# Changing a minibinder against an SRPBCC domain-containing protein

The target was an SRPBCC domain-containing protein from Bacteroidota.

Target sequence: MHYDNKQFSHIFSFIEKLQTLMYQLREEVLIQDTMESVWKFFATPFNLQRITPPDMGFVIKTPVPDEMYEGLIIAYTVRPLFGIPTEWVTEITHIRKYEFFVDEQRIGPYAMWHHEHHFRQTDQGILVTDIVSYQLPLAPFGNFLHPILIKPRLQKIFSYRTRVISEIFKTQ

Starting binder sequence: EIDEDLIEELTKKYGPPALEFVKEIIKMLENSDYESFADDIRVAYLIASYLLKTVKDPEDRKELIYALKVLEKRM

The two are predicted to dock like this:
Amino acid sequence: MHYDNKQFSHIFSFIEKLQTLMYQLREEVLIQDTMESVWKFFATPFNLQRITPPDMGFVIKTPVPDEMYEGLIIAYTVRPLFGIPTEWVTEITHIRKYEFFVDEQRIGPYAMWHHEHHFRQTDQGILVTDIVSYQLPLAPFGNFLHPILIKPRLQKIFSYRTRVISEIFKTQ
Amino acid sequence: EIDEDLIEELTKKYGPPALEFVKEIIKMLENSDYESFADDIRVAYLIASYLLKTVKDPEDRKELIYALKVLEKRM
Repeated sequence: MHYDNKQFSHIFSFIEKLQTLMYQLREEVLIQDTMESVWKFFATPFNLQRITPPDMGFVIKTPVPDEMYEGLIIAYTVRPLFGIPTEWVTEITHIRKYEFFVDEQRIGPYAMWHHEHHFRQTDQGILVTDIVSYQLPLAPFGNFLHPILIKPRLQKIFSYRTRVISEIFKTQ
Repeated sequence: EIDEDLIEELTKKYGPPALEFVKEIIKMLENSDYESFADDIRVAYLIASYLLKTVKDPEDRKELIYALKVLEKRM
């Protein structure tokens, strides 16, 4: 298909306008261990608690299996802002062993929360990539809070997650 | 850490939504005994302080003064 630069510019401008209502966070950590070991860690729902900051008050409320499966529902309490306990219900929607899995908020504080976990073998180890696509409720209200409370909090959560993962796997 | 200039800028830009945020967070804090995150309380305090400089409606001003008292107790 042949597009000139004007057509691509209009399409990308429209996409950018839609994405000003949706935010995305991307974080990577390189883990020097086997794919089997790394996958097992992330595929074990209890390990989510180990990599979540303690002040988040993360408490799993439902029985969880040793290994996740497609359709698994995990309910927990978490304190995302102001220390206020909030119910969060996650579904594991897609699993392709050793490649990726997806969790999706079904009940929680976001209008949308879609979290992809990608695993890629490299010469240096397993590259784990977190891609979170999220939308805040009540756009003017959410857009006001995003840069001053929400984005900084998410950055701290994922920074903690990366540090703890590195400590658990002794990653350089 | 807390970017006070950005908070002031966004509070001015978002006026009514910022006021609604203060009202809603005070309702949540009054109905809880949770230990609050200090940075979040500080941000809400700055927002309420900036709003009090510009909001004219007497009932809104009364609510902002009350909000500052609630937030000070949790700082």

Every structure and every shift in binding described here was predicted by a computational model, and none was measured.

## Step 1: Ser36Ala and Asp40Glu

The run began with a pair of changes. Ser36, in the binder's loop, only grazed the target's Phe82. Asp40, on the binder's second helix, lay against target Phe82 and Leu149, hydrogen-bonded to the Phe82 backbone and formed a salt bridge with Arg153.

The calculation disfavored the pair, so the starting design remained the baseline, the best so far. Ala36 sat against target Phe82, and Glu40 kept both polar links while reaching Leu81. But alongside gains elsewhere, binder Phe37 lost target Arg79 and Leu81, and binder Pro17 lost Pro140. Perhaps the longer acid could keep its partners only by shifting its neighbors.

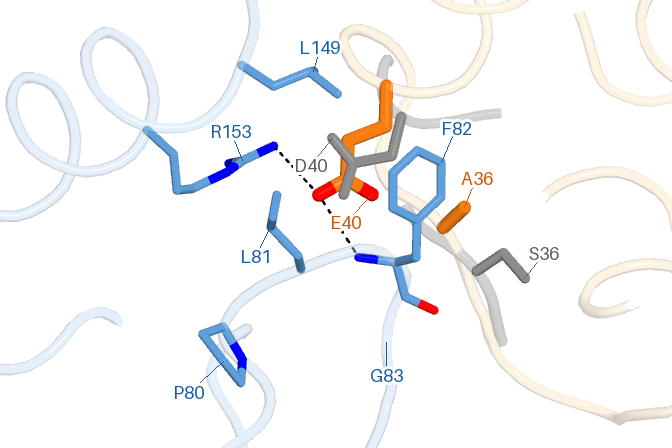
Asp40Glu and Ser36Ala near target Leu81, Phe82, Leu149 and Arg153, with old side chains gray, new ones orange and target residues blue. The close-ups each come from a single predicted structure, whose polar contacts are dashed; the discussion ignores those that don't recur across predictions.

## Step 2: Ile25Leu and Tyr34Gln

Ile25, on the binder's first helix, touched target Phe82, while Tyr34, in the loop, rested on target Ile84 and Pro85.

The calculation was essentially indifferent, and neither change was kept. Leu25 still met Phe82, as one might expect of a similar hydrophobic side chain. Gln34 held Pro85 but let go of Ile84, suggesting that an aromatic ring was dispensable there, at least in this pairing.

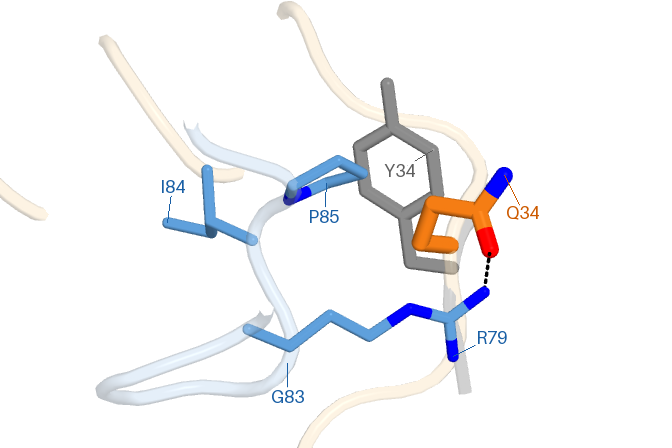
Tyr34Gln beside target Arg79, Gly83, Ile84 and Pro85.

## Step 3: Leu10Ala

Next came Leu10, on the binder's first helix, which leaned on target Phe144 and Pro147.

Alanine was neither favored nor disfavored, and the baseline kept its leucine. The small methyl group still reached Phe144, though no longer Pro147. Leucine's extra bulk apparently added little, a reminder that a visible contact need not be a valuable one.

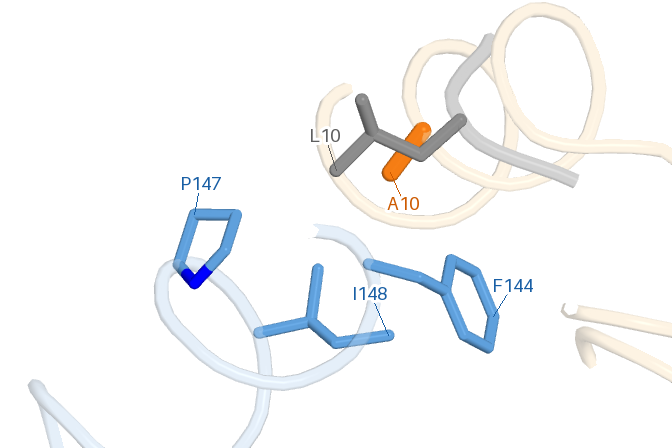
Leu10Ala facing target Phe144, Pro147 and Ile148.

## Step 4: Tyr34Phe and Val43Thr

This step removed a hydroxyl from binder Tyr34, which lay over target Ile84 and Pro85. It also introduced one at Val43, a second-helix residue touching target Leu149.

The pair was favored by the calculation and became the baseline. Phe34 retained the old contacts and added target Gly83, Thr43 stayed against Leu149, and binder Phe21 now reached Leu149 too. A plain ring may have settled more closely onto this nonpolar stretch of the target's loop, but neither change was tried alone, so neither can claim the credit.

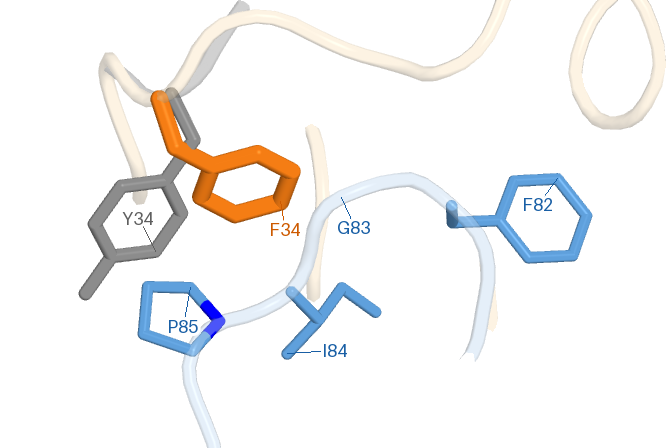
Tyr34Phe alongside target Phe82, Gly83, Ile84 and Pro85.

## Step 5: Glu35Lys and Phe37Leu

Both changes fell in the binder's loop. Glu35 just brushed target Arg79, Phe82 and Gly83, whereas Phe37 nestled among Asp55, Arg79, Leu81, Phe82, Gly83 and Arg153.

The calculation strongly disfavored this variant, and it was dropped. The model could not place it reliably, leaving no new contacts to inspect. One reading is that this particular baseline could not absorb losing a broad ring while gaining a positive charge near the target's arginines.

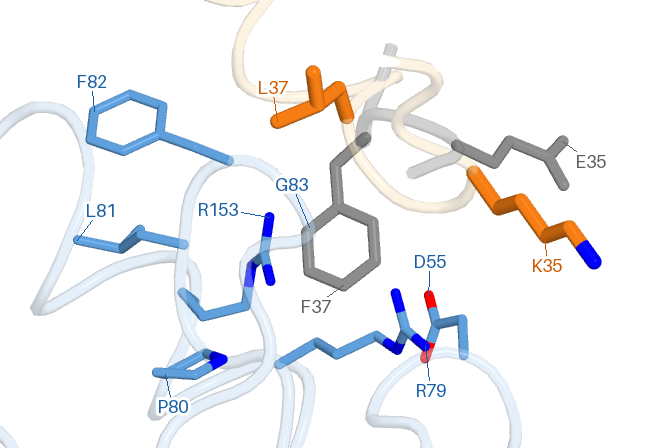
Phe37Leu and Glu35Lys among target Asp55, Arg79, Leu81, Phe82 and Arg153.

## Step 6: Glu20Ala, Met28Ser and Glu35Ser

Here three binder side chains were shortened. On the first helix, Glu20 touched target Phe141 and Met28 touched Ile84. In the loop, Glu35 had its faint contact with target Arg79, Phe82 and Gly83.

The trio was heavily disfavored, with no dependable bound structure, and the baseline stood. A small polar serine would be a poor substitute for methionine against Ile84, although removing the glutamates might also have mattered.

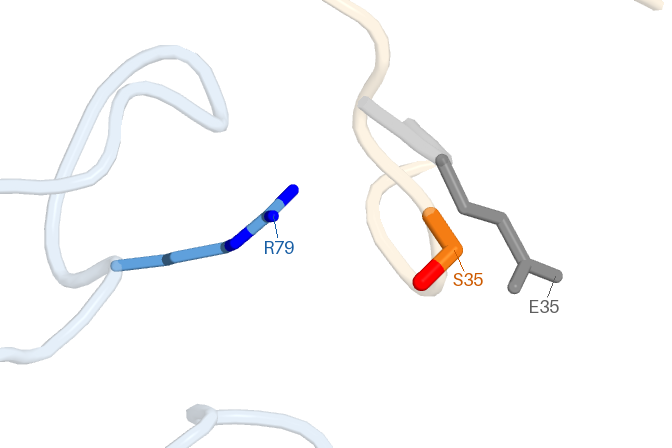
Glu35Ser next to target Arg79.

## Step 7: Ile7Phe and Tyr14Gln

Toward the start of the binder's first helix, Ile7 met target Ile148, and Tyr14 lay across target Asn143 and Phe144.

The calculation disfavored these changes by a wide margin, and neither went forward. With the binder's placement uncertain, we can only infer a cause. Phenylalanine may have crowded Ile148, or glutamine may have left Phe144 poorly covered.

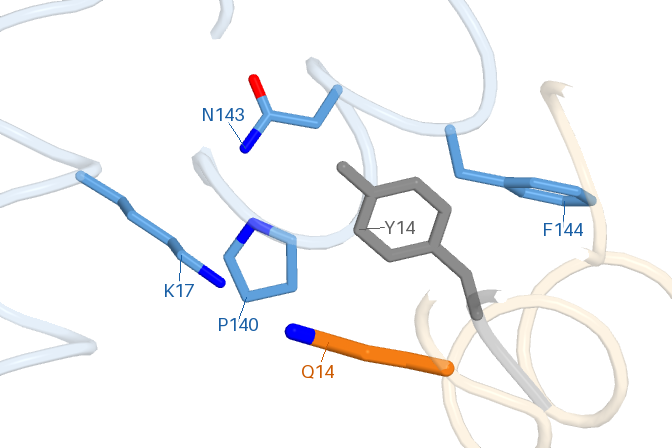
Tyr14Gln, laid onto the earlier design's pose, with target Lys17, Pro140, Asn143 and Phe144.

## Step 8: Asp40Glu

Now a change from the first step returned on its own. Recall that binder Asp40 linked the target's Phe82 backbone and Arg153 while touching Leu149.

Adding that single methylene was strongly disfavored, and aspartate stayed. This time the model offered no trustworthy complex. Because the charge was unchanged, the likely issue was geometry: hydrogen bonds depend on distance and direction, and the shorter acid seemed to fit both partners more comfortably.

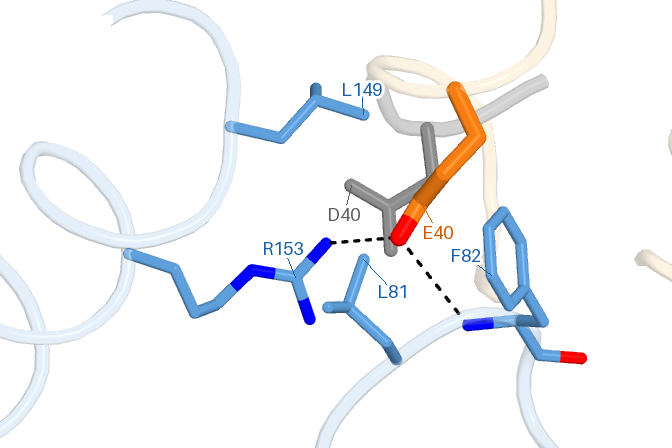
Asp40Glu with target Leu81, Phe82, Leu149 and Arg153.

## Step 9: Ile25Asn and Asp40Tyr

These binder positions converged on target Phe82 from different helices. Ile25 supplied hydrophobic contact, and Asp40 supplied the backbone hydrogen bond along with its salt bridge to target Arg153.

The result was sharply disfavored and left the baseline untouched. No clear binding arrangement emerged. Tyrosine, bulky and neutral, could not have replaced the salt bridge, and asparagine would have put a polar amide beside Phe82. Either could have contributed.

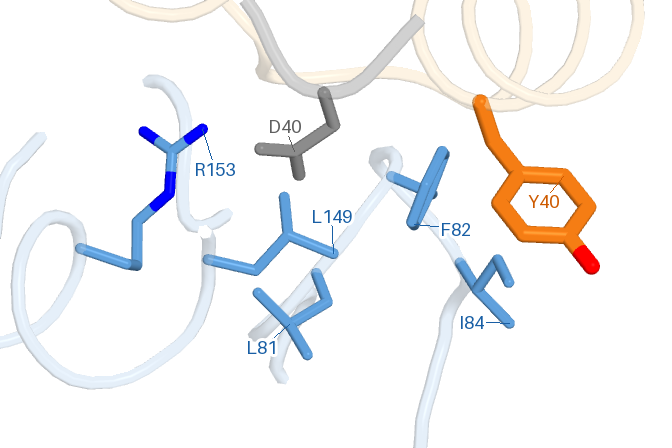
Asp40Tyr, superimposed on the earlier design's pose, near target Leu81, Phe82, Ile84, Leu149 and Arg153.

## Step 10: Leu10Ile

Back on the first helix, binder Leu10, still against target Phe144 and Pro147, was exchanged for its isomer.

The calculation disfavored isoleucine, so leucine remained. Yet Ile10 preserved those contacts and even added target Ile148, so the contacts did not explain the result. Branching close to the backbone suits a helix less well, which was one possible cost.

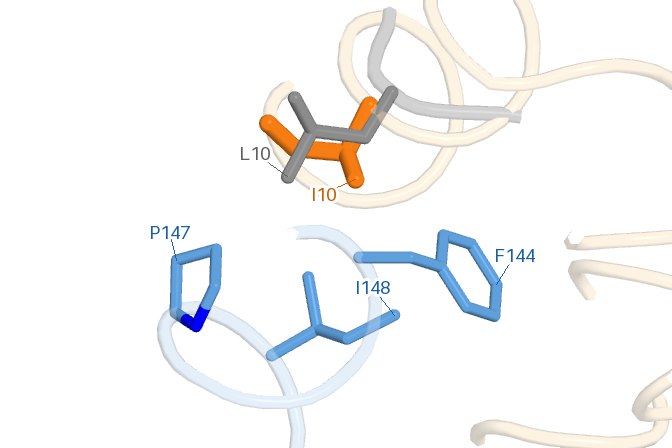
Leu10Ile opposite target Phe144, Pro147 and Ile148.

## Step 11: Glu20Arg and Phe37Met

This step reversed the charge of binder Glu20, beside target Phe141. It also replaced binder Phe37, whose ring sat between target Asp55, Arg153 and the loop around Phe82.

Strongly disfavored by the calculation, the pair was set aside. The model could not settle on how it would bind. Flexible methionine may have filled the ring's space poorly, but the charge reversal remained an equally open explanation.

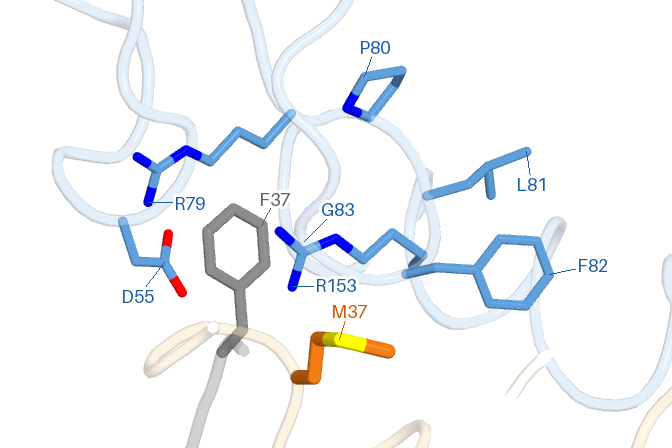
Phe37Met amid target Asp55, Arg153 and the stretch from Arg79 to Gly83.

## Step 12: Tyr14Phe, Phe34Met and Phe37Trp

Three of the binder's aromatic residues changed together. Tyr14 had touched target Asn143 and Phe144, Phe34 had covered Gly83 through Pro85, and Phe37 had occupied its niche by Asp55, Phe82 and Arg153.

The combination was heavily disfavored, its position on the target was unresolved, and the baseline held. Tryptophan might have been too large for the niche, though the lost hydroxyl at 14 or the lost ring at 34 could have played a part.

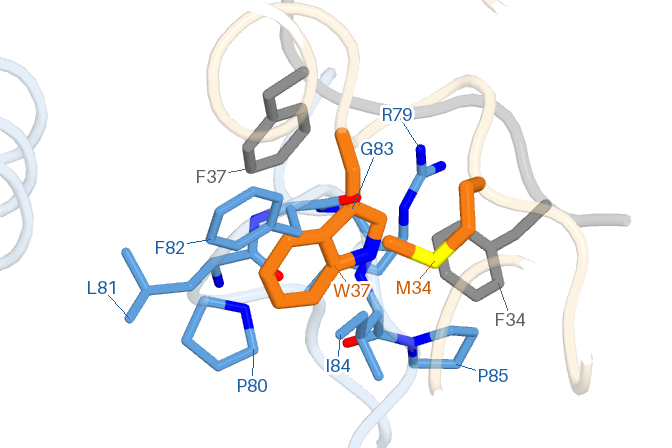
Phe37Trp and Phe34Met, laid onto the earlier design's pose, along target Arg79 through Pro85.

## Step 13: Pro17Arg, Ile25Phe and Phe37Met

On the binder's first helix, Pro17 met target Pro140 and Phe141, and Ile25 met Phe82. Binder Phe37 also touched Phe82, together with the surrounding loop, Asp55 and Arg153.

Again the calculation strongly disfavored the variant and gave no reliable structure, so nothing was carried forward. Possible causes included a charge beside a nonpolar patch and crowding at Phe82. Methionine at 37 had now appeared in two disfavored variants, but never alone.

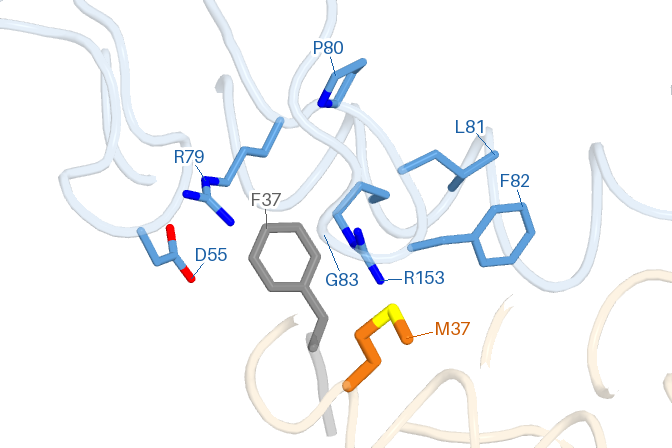
Phe37Met with target Asp55, Arg79, Leu81, Phe82 and Arg153.

## Step 14: Leu10Gln

Binder Leu10, with its hydrophobic contacts to target Phe144 and Pro147, was now replaced by a polar residue.

Glutamine was favored by the calculation and entered the baseline. It lay against target Phe144, Pro147 and Ile148, and it hydrogen-bonded to the backbone of Asn143 and Phe144. Elsewhere, binder Phe37 lost touch with target Arg79.

Compare the alternatives: alanine had made little difference, and isoleucine had been disfavored despite touching the same nonpolar residues as glutamine. The backbone hydrogen bonds, which neither of those side chains could form, were thus the likeliest source of the predicted gain.

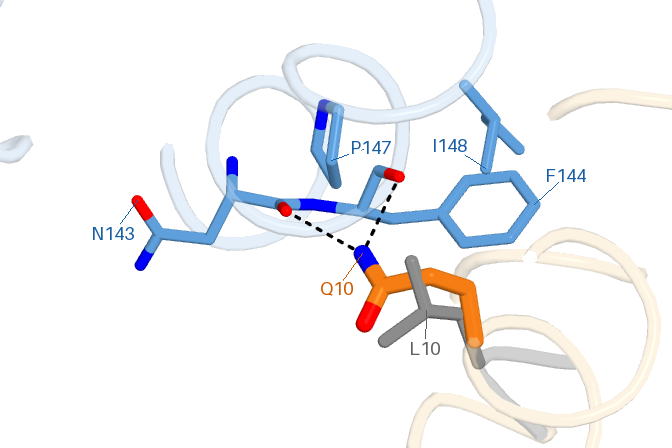
Leu10Gln beside target Asn143, Phe144, Pro147 and Ile148.

## Step 15: Pro17Val, Glu35Lys and Phe37Leu

The loop changes from step 5 reappeared, joined by a change at binder Pro17, which touched target Pro140 and Phe141. Binder Glu35 still skimmed target Arg79, Phe82 and Gly83, and Phe37 contacted Asp55, Leu81, Phe82, Gly83 and Arg153.

This time the calculation favored the combination, and all three changes were kept. Val17 retained proline's contacts and added target Phe144, while binder Phe21 gained Phe141. Other contacts thinned: Lys35 only brushed target Phe82 and Gly83, Leu37 kept just Asp55, and binder Asp40 lost Leu149.

Why the reversal? This variant differed from that of step 5 in having Gln10 and Val17. A better predicted grip by the first helix, perhaps helped by removing a proline, may have made the loop contacts less necessary. Valine was never tried alone, so we cannot say whether the loop changes helped or were merely tolerated.

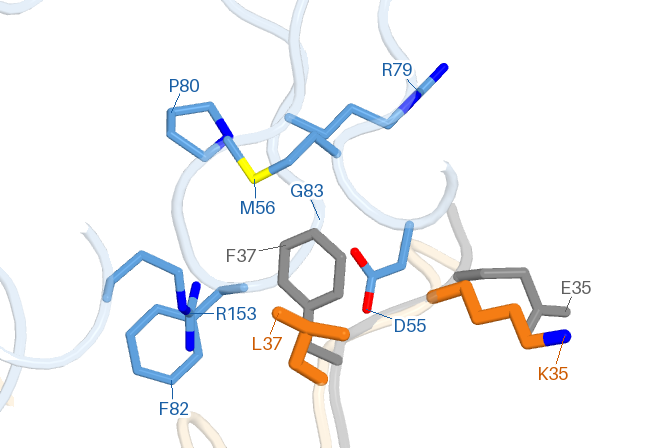
Phe37Leu and Glu35Lys near target Asp55, Met56, Arg79, Phe82 and Arg153.

## The final design and what the target wanted

The best design came from step 15 and carried Leu10Gln, Pro17Val, Tyr34Phe, Glu35Lys, Phe37Leu and Val43Thr. The calculation strongly favored it over the start and modelled its interface with confidence.

Final binder sequence: EIDEDLIEEQTKKYGPVALEFVKEIIKMLENSDFKSLADDIRTAYLIASYLLKTVKDPEDRKELIYALKVLEKRM

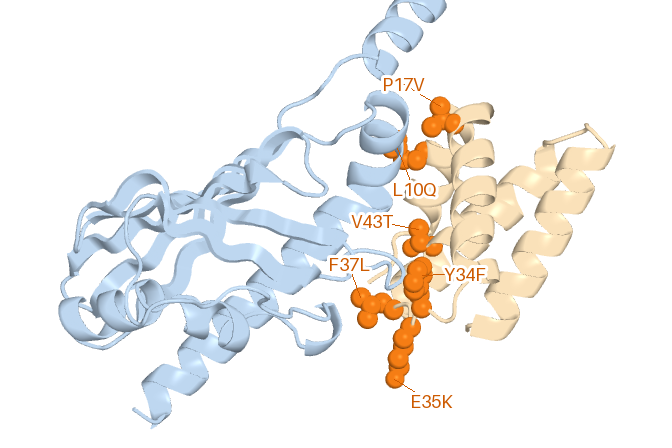
The whole final complex, with the target pale blue, the binder pale orange and side chains that differ from the start as orange spheres.

So what did the predictions favor? The foundation was hydrophobic cover for the target's Phe82 loop and its helical patch from Pro140 to Leu149. Binder Phe21 spanned both. Binder Ile25, Leu29, Ile41 and Ala44 gathered around target Phe82, while binder Tyr14, Val17, Ala18 and Ile47 met Phe144, though many of these positions were never varied. Binder Met28 and Phe34 extended the cover to target Ile84.

Within that surface, the predictions favored well-placed polar groups on the binder: glutamine at 10 to reach the target's backbone, and a short aspartate at 40 to link the Phe82 backbone with Arg153. Binder Asp39, never changed, formed a salt bridge with target Lys156.

They argued against a longer acid at 40, against isoleucine at 10 and, less certainly, against polar replacements at 14, 25 and 28. At binder position 37, they favored keeping phenylalanine unless the first helix was also changed: leucine was accepted there only alongside Gln10 and Val17.